# Mutating a nanobody against a bacterial cAMP-binding domain

The target was the cAMP-binding domain of a Chryseobacterium group protein, annotated as CRP or a regulatory subunit of cAMP-dependent protein kinases.

Target sequence: MIEEDCLRLHGAVSRRFTAGTLLFSGFEEVGYYFQIVSGLITFTLTDAHRHNRICTISGRGEANYSILTDFPPLLDAIALTECSVLIMPKENFLFMVASEKGMMMHILKYLSEQLYNCMETNRIEFNKSPSDKIIELLHFLKFEETDQELFSLEIDLNLDQIAMMSGLNTEICIATIEKMEKDDSIKIRNGRIYF

Starting nanobody, numbered sequentially along the chain: DVQLVESGGGSVQAGGSLRLSCAASGRNLDGYAIAWFRQAPGKEREFVVAIDWYVGLKSYADSVKGRFTISVDNAKDTVYLQMNSLKPEDTAVYYCAAGEVDEDGNTDYDYWGLGTQVTVSS

Modelled complex:
Amino acid sequence: MIEEDCLRLHGAVSRRFTAGTLLFSGFEEVGYYFQIVSGLITFTLTDAHRHNRICTISGRGEANYSILTDFPPLLDAIALTECSVLIMPKENFLFMVASEKGMMMHILKYLSEQLYNCMETNRIEFNKSPSDKIIELLHFLKFEETDQELFSLEIDLNLDQIAMMSGLNTEICIATIEKMEKDDSIKIRNGRIYF
Amino acid sequence: DVQLVESGGGSVQAGGSLRLSCAASGRNLDGYAIAWFRQAPGKEREFVVAIDWYVGLKSYADSVKGRFTISVDNAKDTVYLQMNSLKPEDTAVYYCAAGEVDEDGNTDYDYWGLGTQVTVSS
């Protein structure tokens, strides 16, 4: 992540988004850099039948470094929760990267780490069980919660959303959720999941 | 102050396309959002799409997402609305509006054009 004061010095402004807000669509040109200050943003694929598949979820300190390429985004960026970002025109971002001492190496190191993580994720995904995929999603959703006690978080997602975000078909997701309750990995109260 | 002039309205068959233009003049648009609103007969005016002039951040109403695209030409101070896959429900007067963007991204639209008619036949 880039220091927020540095971003503001170079013309970044604050913006807030309510949950469900579309920041941009796939294949539309995006002419701005943004860095998440708080909240979660999903990057999703919407097919011709309006089935959404969440490919990644980004949180605090993460940014659209793909702006360094000439390629448009491939996915829709949608606020999953209420979000706050720092946002600036692409030209301001490029100037900052070129002029701030050590900034280019900082970004190169970050992008190299992201590449390594992507390769590791691909390796792990081939071997993950359905329950592992759901547990990772639940940990990601709970990461920034103040209360970390077991079952302290009500999961505000329905089963279709959980399946989509975990990369599972709905039947497998339902069977896996039932198994996870039986194993005490989650609790279900009044039809709601607690983690 | 900001002056807004819409153009490009007309009639088209369902499934067709139209491109609306909104020429803005009168001041520097940094700090402003430009938006399209529409009003069908007997209905309340509704938000369609907006763009933040400084950063280029876009907002689309759910009913038009994936079919409508907003863009700007900074050299001409002009905003375009490309409307594809038009439906009879898109029939309305389309208004261009402008307002200052606060730090939360909220905009009070103080400046309005006169509107341009879009009619979509089934």

Every structure and outcome here came from computer prediction, and none from laboratory measurement.

## 1. Y54R and D102R

The binder's Tyr54, in CDR2, hydrogen-bonded to the backbone of target Gly11 and lay against Val13 and Pro89. Its Asp102, in CDR3, grazed target Arg15. For predicted binding, replacing both with arginine was harmful.

The candidate had no reliable pose, and the starting design remained the parent. Losing the ring or adding positive charge near Arg15 could have been responsible.

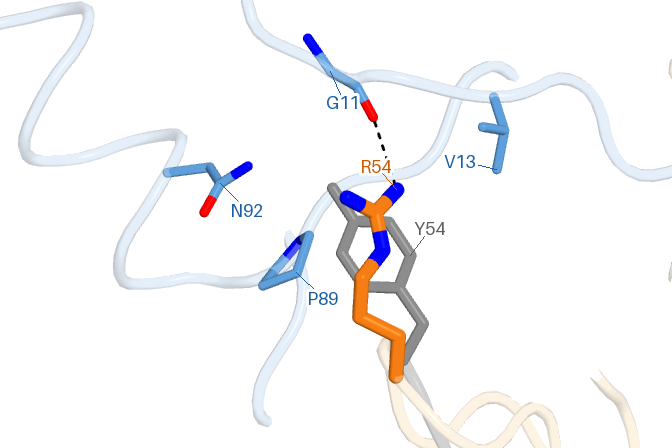
Y54R beside target Gly11, Val13, Pro89 and Asn92, with the old side chain gray, the new one orange and target residues blue. Dashes in these pictures mark polar contacts in a single prediction; some don't hold up in repeat predictions, and the text doesn't count them.

## 2. V101P and G105R

In the binder's CDR3, Val101 rested against target Arg15, while Gly105 only brushed it. With proline and arginine in their places, the predicted outcome was a large improvement, and this candidate became the parent.

Pro101 made little contact, but Arg105 lay along target Arg15 and Phe17 and hydrogen-bonded to the Arg16 backbone. The binder's Glu103 also gained packing and a backbone-to-backbone hydrogen bond with Arg16. Arginine's long stem and polar tip probably suited this exposed strand, and proline may have stiffened the loop, though neither mutation was tested alone.

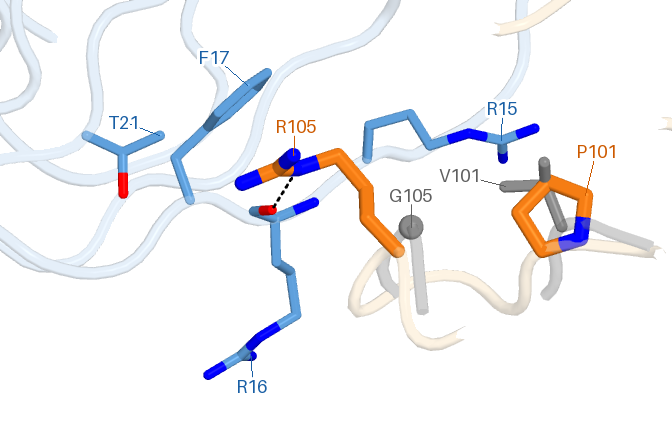
G105R and V101P with target Arg15, Arg16, Phe17 and Thr21.

## 3. E103D and R105G

The binder's Glu103 lay against target Ser14 and Arg16, pairing with the latter's backbone, while Arg105 covered Arg15 and Phe17. The predicted change in binding for E103D with R105G was a large decrease.

The pose shifted. Asp103's backbone bonded to target Ser14, Gly105 took over the backbone pairing with Arg16, and binder Asp104 lost its salt bridge to Arg16. New packing by binder Tyr54, Val55 and Ser59 apparently could not replace the longer side chains.

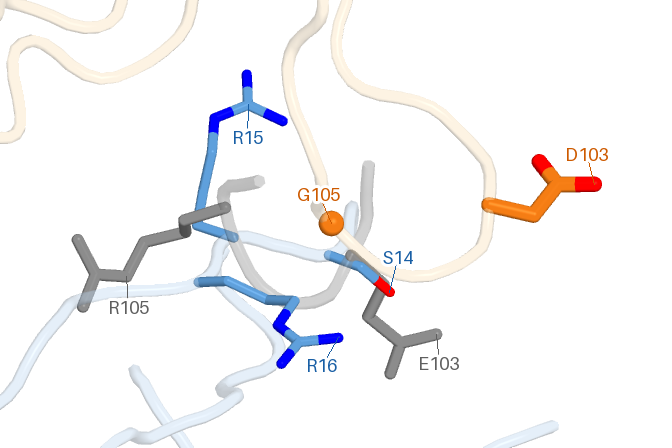
R105G and E103D with target Ser14, Arg15 and Arg16, the old binder overlaid on the new pose.

## 4. D102E and R105S

The binder's Asp102 sat at the fringe of target Arg15, whereas Arg105 engaged Arg15, Arg16 and Phe17. D102E with R105S was very harmful to predicted binding.

Glu102 found no lasting contact, and Ser105 scarcely reached target Arg16, which lost its packing with binder Glu103 and its salt bridge with Asp104. Binder Tyr54 and Pro101 gained some packing, but serine was probably too short to support CDR3 against the strand.

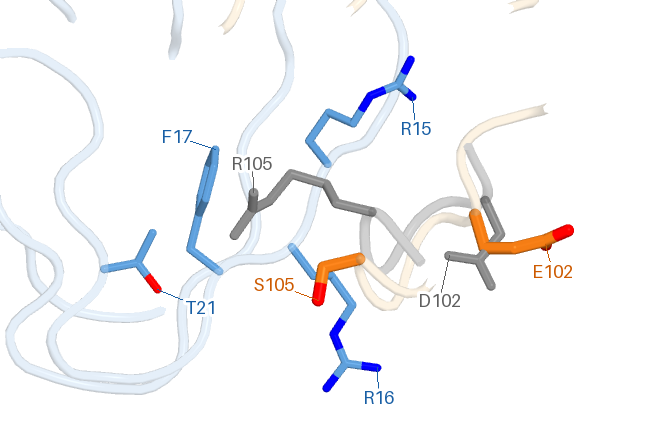
R105S and D102E with target Arg15, Arg16, Phe17 and Thr21.

## 5. V55L and R105V

The binder's Val55, in CDR2, nestled against target Ile87 and Met88, and Arg105 spanned Arg15 to Phe17. When they became leucine and valine respectively, the modelled outcome for binding was a decline.

Leu55 extended its reach to target Val13 and Arg15. Val105 still touched Arg15 but lost Phe17 and the hydrogen bond to Arg16, which its hydrocarbon side chain could not supply. That loss may have outweighed leucine's added contact.

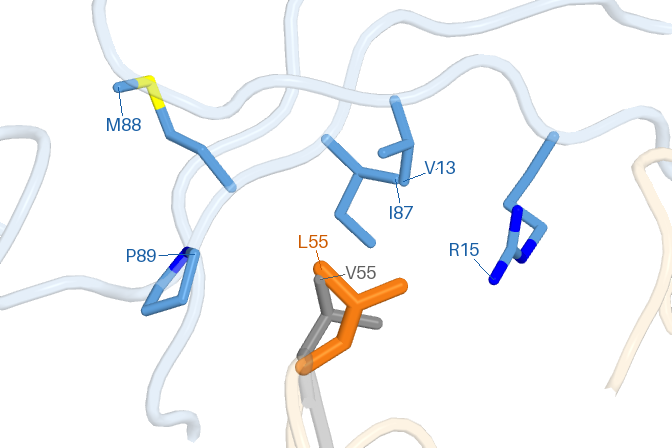
V55L among target Val13, Arg15, Ile87, Met88 and Pro89.

## 6. D52L and D102E

The binder's Asp52, in CDR2, formed a salt bridge with target Arg15, which Asp102 touched only lightly. For D52L with D102E, predicted binding fell sharply.

No dependable pose emerged. Leucine cannot pair with arginine's positive charge, making the lost salt bridge a plausible cause, although D102E may have contributed.

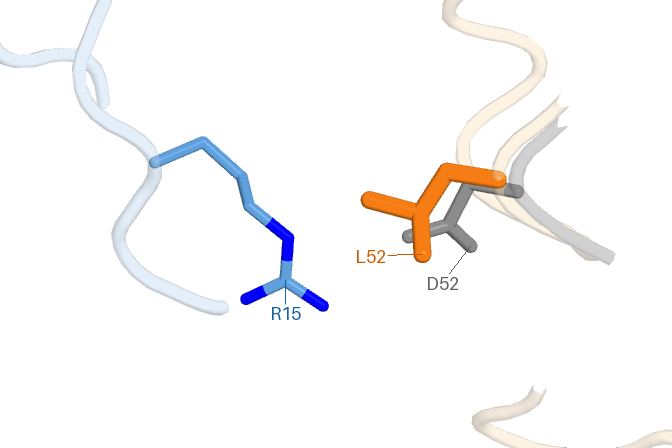
D52L near target Arg15, overlaid on the parent's pose.

## 7. D52S and E103R

The binder's Asp52 paired with target Arg15, and Glu103 lay against Ser14 and Arg16. For expected binding, D52S with E103R was severely harmful.

The binder could not be placed with confidence. These mutations removed two negative charges and added a positive one opposite neighboring target arginines, so repulsion was a likely factor.

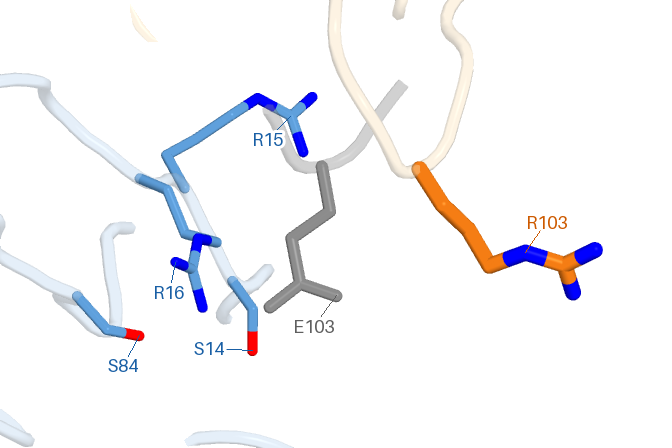
E103R near target Ser14, Arg15, Arg16 and Ser84, overlaid on the parent's pose.

## 8. D52G and Y54N

Near the salt bridge from binder Asp52 to target Arg15, the parent's Tyr54 rested on target Gly11 and Pro89 and hydrogen-bonded to Asn92 and the Gly11 backbone. With glycine at 52 and asparagine at 54, the predicted outcome was a steep decline.

The pose became uncertain. Glycine offered no charge, and asparagine lacked tyrosine's reach and flat surface, so CDR2 probably lost its hold at both positions.

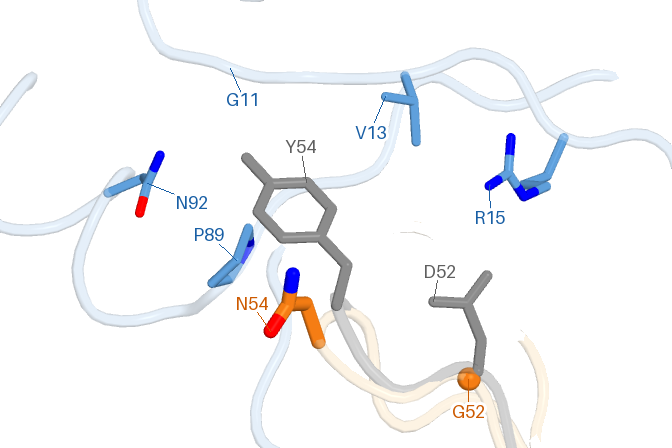
Y54N and D52G near target Gly11, Arg15, Pro89 and Asn92, overlaid on the parent's pose.

## 9. Y54L and V55I

The binder's Tyr54 contacted target Gly11, Pro89 and Asn92, while Val55 met Ile87 and Met88. The computed change in binding for Y54L with V55I was a large decrease.

No convincing pose was found. Both replacements were hydrophobic, but leucine could not reproduce tyrosine's hydrogen bonding, suggesting that this patch needed more than a greasy surface. Isoleucine's share was unclear.

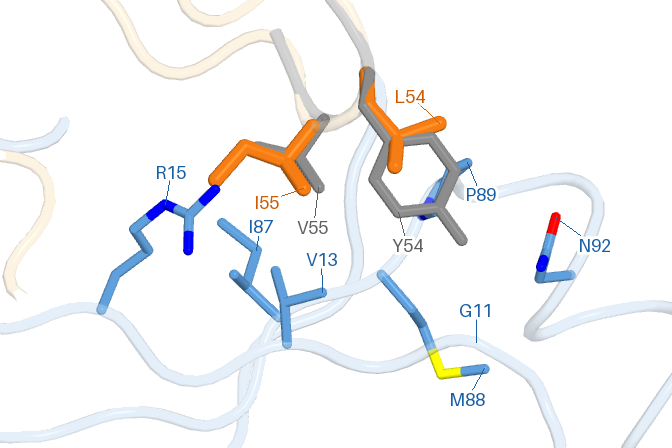
Y54L and V55I near target Gly11, Ile87, Met88, Pro89 and Asn92, overlaid on the parent's pose.

## 10. D102V and D104E

The binder's Asp102 skimmed target Arg15, and Asp104 made a salt bridge with Arg16. For predicted binding, D102V with D104E was highly detrimental.

The candidate lacked a trustworthy pose. The contacts did not explain this well, since Asp102 touched little and glutamate kept the charge at 104. Loop shape or overall charge may have mattered.

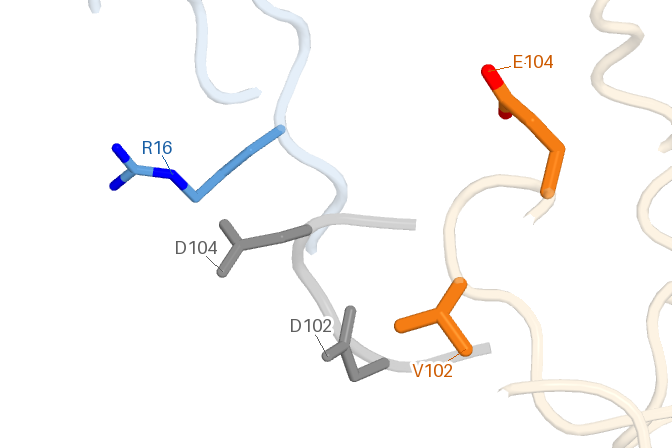
D104E and D102V near target Arg16, overlaid on the parent's pose.

## 11. Y54F and R105G

The binder's Tyr54 hydrogen-bonded to target Gly11 and Asn92, while Arg105 lay across Arg15 and Phe17. After Y54F and R105G, the modelled outcome for binding was a major decline.

The binder had no well-defined placement. Removing tyrosine's hydroxyl and arginine's whole side chain probably weakened CDR2 and CDR3 together.

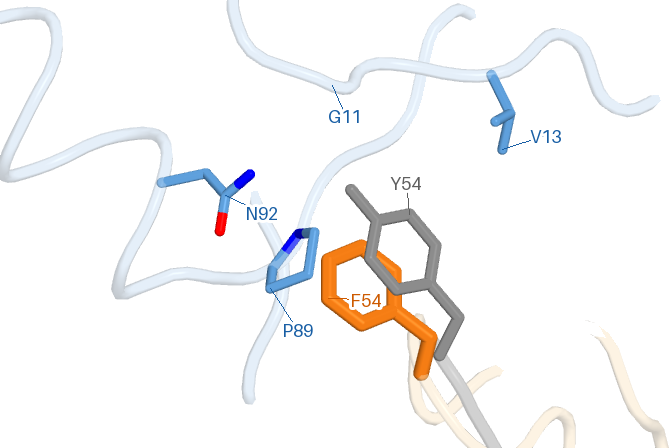
Y54F near target Gly11, Val13, Pro89 and Asn92, overlaid on the parent's pose.

## 12. E103F and D104T

Both binder residues held target Arg16: Glu103 through packing and backbone pairing, and Asp104 through a salt bridge. The predicted change in binding for E103F with D104T was a decrease.

In a shifted pose, Phe103 kept the backbone pairing and met target Phe17, while Thr104 touched Arg16, Phe17, Thr18 and Glu82. Binder Tyr54, Val55 and Pro101 also gained packing, but Arg105 lost its hold on the strand. The added packing apparently did not repay that loss and the missing salt bridge.

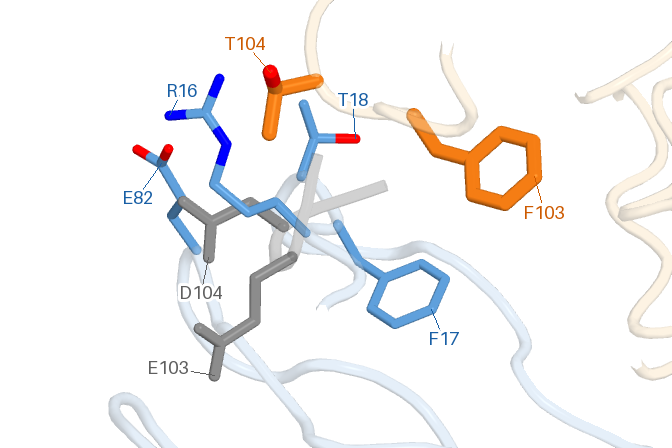
E103F and D104T with target Arg16, Phe17, Thr18 and Glu82, the old binder overlaid on the new pose.

## 13. D52L and Y54F

The binder's Asp52 balanced the charge of target Arg15, and Tyr54 bonded to Gly11 and Asn92. D52L with Y54F did great harm to predicted binding.

No pose was reliable. Each mutation roughly preserved shape while removing a polar group, which suggested that shape alone was insufficient here.

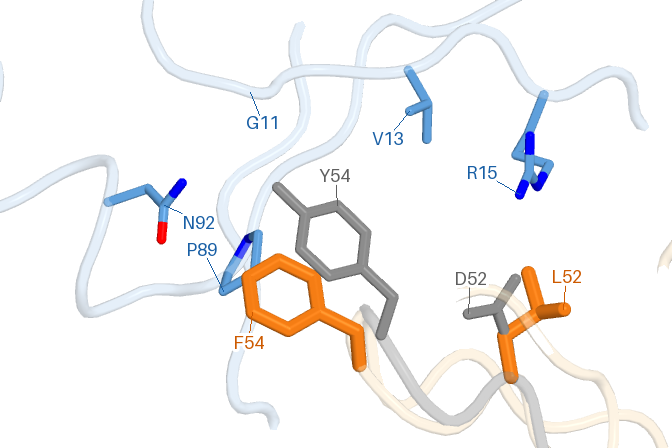
Y54F and D52L near target Gly11, Arg15, Pro89 and Asn92, overlaid on the parent's pose.

## 14. V55P and R105Y

The binder's Val55 sat against target Ile87 and Met88, and Arg105 contacted Arg15, Phe17 and the Arg16 backbone. With proline at 55 and tyrosine at 105, the expected outcome for binding was a large decline.

The prediction settled on no clear pose. Proline may have distorted CDR2, or tyrosine's rigid ring may have fitted poorly where flexible arginine had lain.

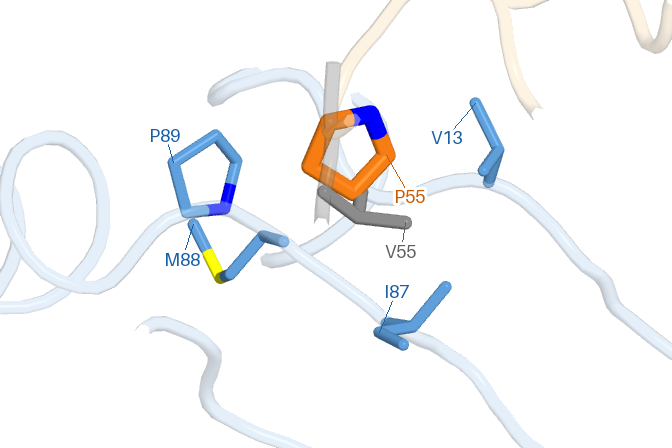
V55P with target Val13, Ile87, Met88 and Pro89.

## 15. Y54F and D104N

The binder's Tyr54 touched target Gly11, Pro89 and Asn92, and Asp104 paired with the charge of Arg16. Predicted binding for Y54F with D104N showed a large decrease.

Phe54 retained only the packing against target Pro89, and Asn104 made a hydrogen bond to Arg16 in place of the salt bridge. These conservative mutations suggested that the hydroxyl, the negative charge or both were important.

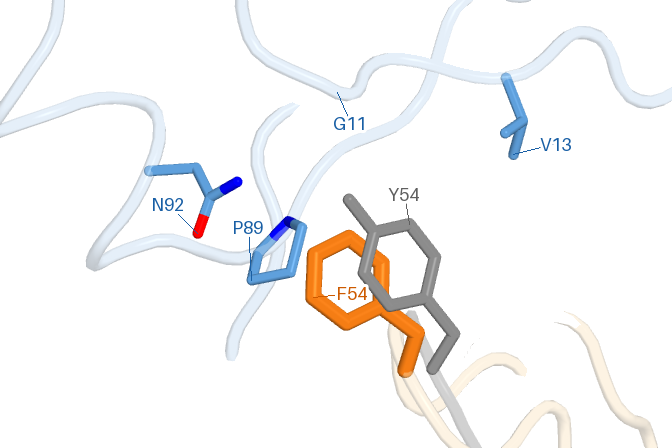
Y54F with target Gly11, Val13, Pro89 and Asn92.

## 16. Y54K and V55M

The binder's Tyr54 bridged target Gly11 and Asn92 beside Pro89, while Val55 leaned on Ile87 and Met88. For modelled binding, Y54K with V55M was harmful.

Lys54 stayed against target Pro89 and formed a salt bridge with Glu91, while Met55 added Pro89 to valine's contacts. The new charge pair, probably exposed to water, seemed not to replace tyrosine's hydrogen bonds.

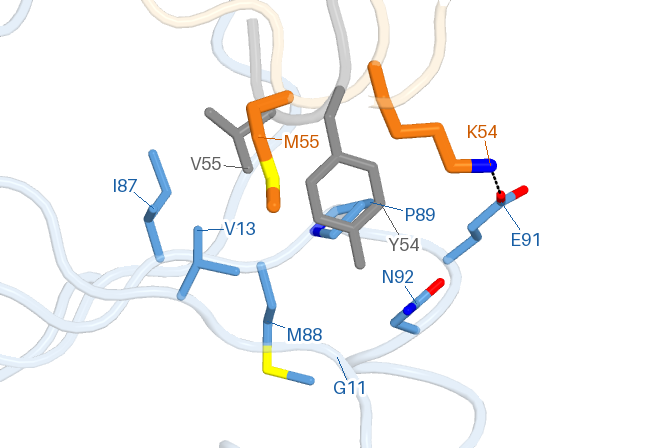
V55M and Y54K with target Gly11, Ile87, Met88, Pro89, Glu91 and Asn92.

## 17. D52E and D108E

The binder's Asp52 formed its salt bridge with target Arg15, whereas Asp108, in CDR3, had no persistent target contact. With both changed to glutamate, the predicted outcome for binding was an improvement, and this candidate became the parent.

Glu52 kept the salt bridge and also packed against Arg15, plausibly thanks to its extra methylene. Glu108 still made no stable contact. This pointed toward D52E, though the two mutations were not separated.

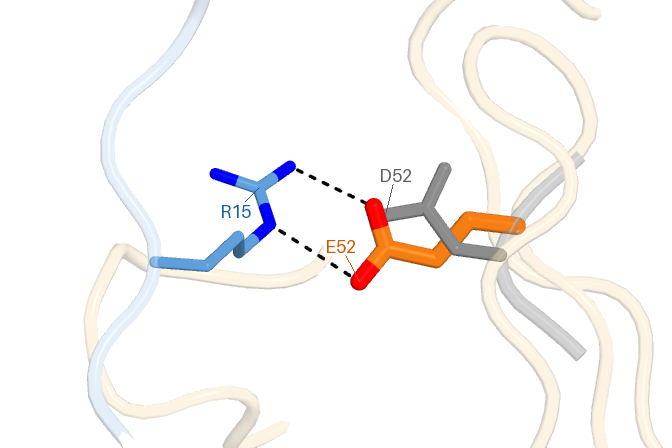
D52E with target Arg15.

## What the predictions favored

The best design was candidate 17, carrying D52E, V101P, G105R and D108E. Its predicted binding was far better than the starting design's, with moderate confidence in the interface.

Final sequence: DVQLVESGGGSVQAGGSLRLSCAASGRNLDGYAIAWFRQAPGKEREFVVAIEWYVGLKSYADSVKGRFTISVDNAKDTVYLQMNSLKPEDTAVYYCAAGEPDEDRNTEYDYWGLGTQVTVSS

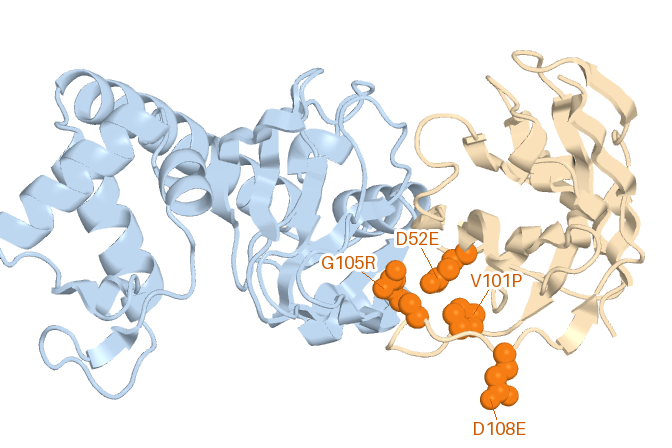
The final complex, with the target pale blue, the binder pale orange and side chains differing from the start as orange spheres.

Because mutations came in pairs, the preferences at individual positions remained inferences. Along the target's Ser14 to Phe17 strand, the predictions favored acidic partners for the arginines: binder Glu52 for Arg15, and Glu103 and Asp104 for Arg16, both forming salt bridges in the final model. They also favored backbone pairing at 103 and, alongside Pro101, an arginine at 105 that could both pack and hydrogen-bond.

Around target Gly11, Pro89 and Asn92, they favored tyrosine at binder position 54, with its ring and hydroxyl. Hydrophobic Val55 and Leu57 together covered target Phe17, Tyr32, Ile87 and Met88. Binder Lys58 paired with target Glu28, and framework Lys65 touched Leu22, but positions 57, 58 and 65 were never varied.

The predictions disfavored candidates that removed the acid at 52, replaced Tyr54 or Arg105, or altered the acidic run from 102 to 104. Extra packing did not rescue candidates that gave up the parent's salt bridges or hydrogen bonds.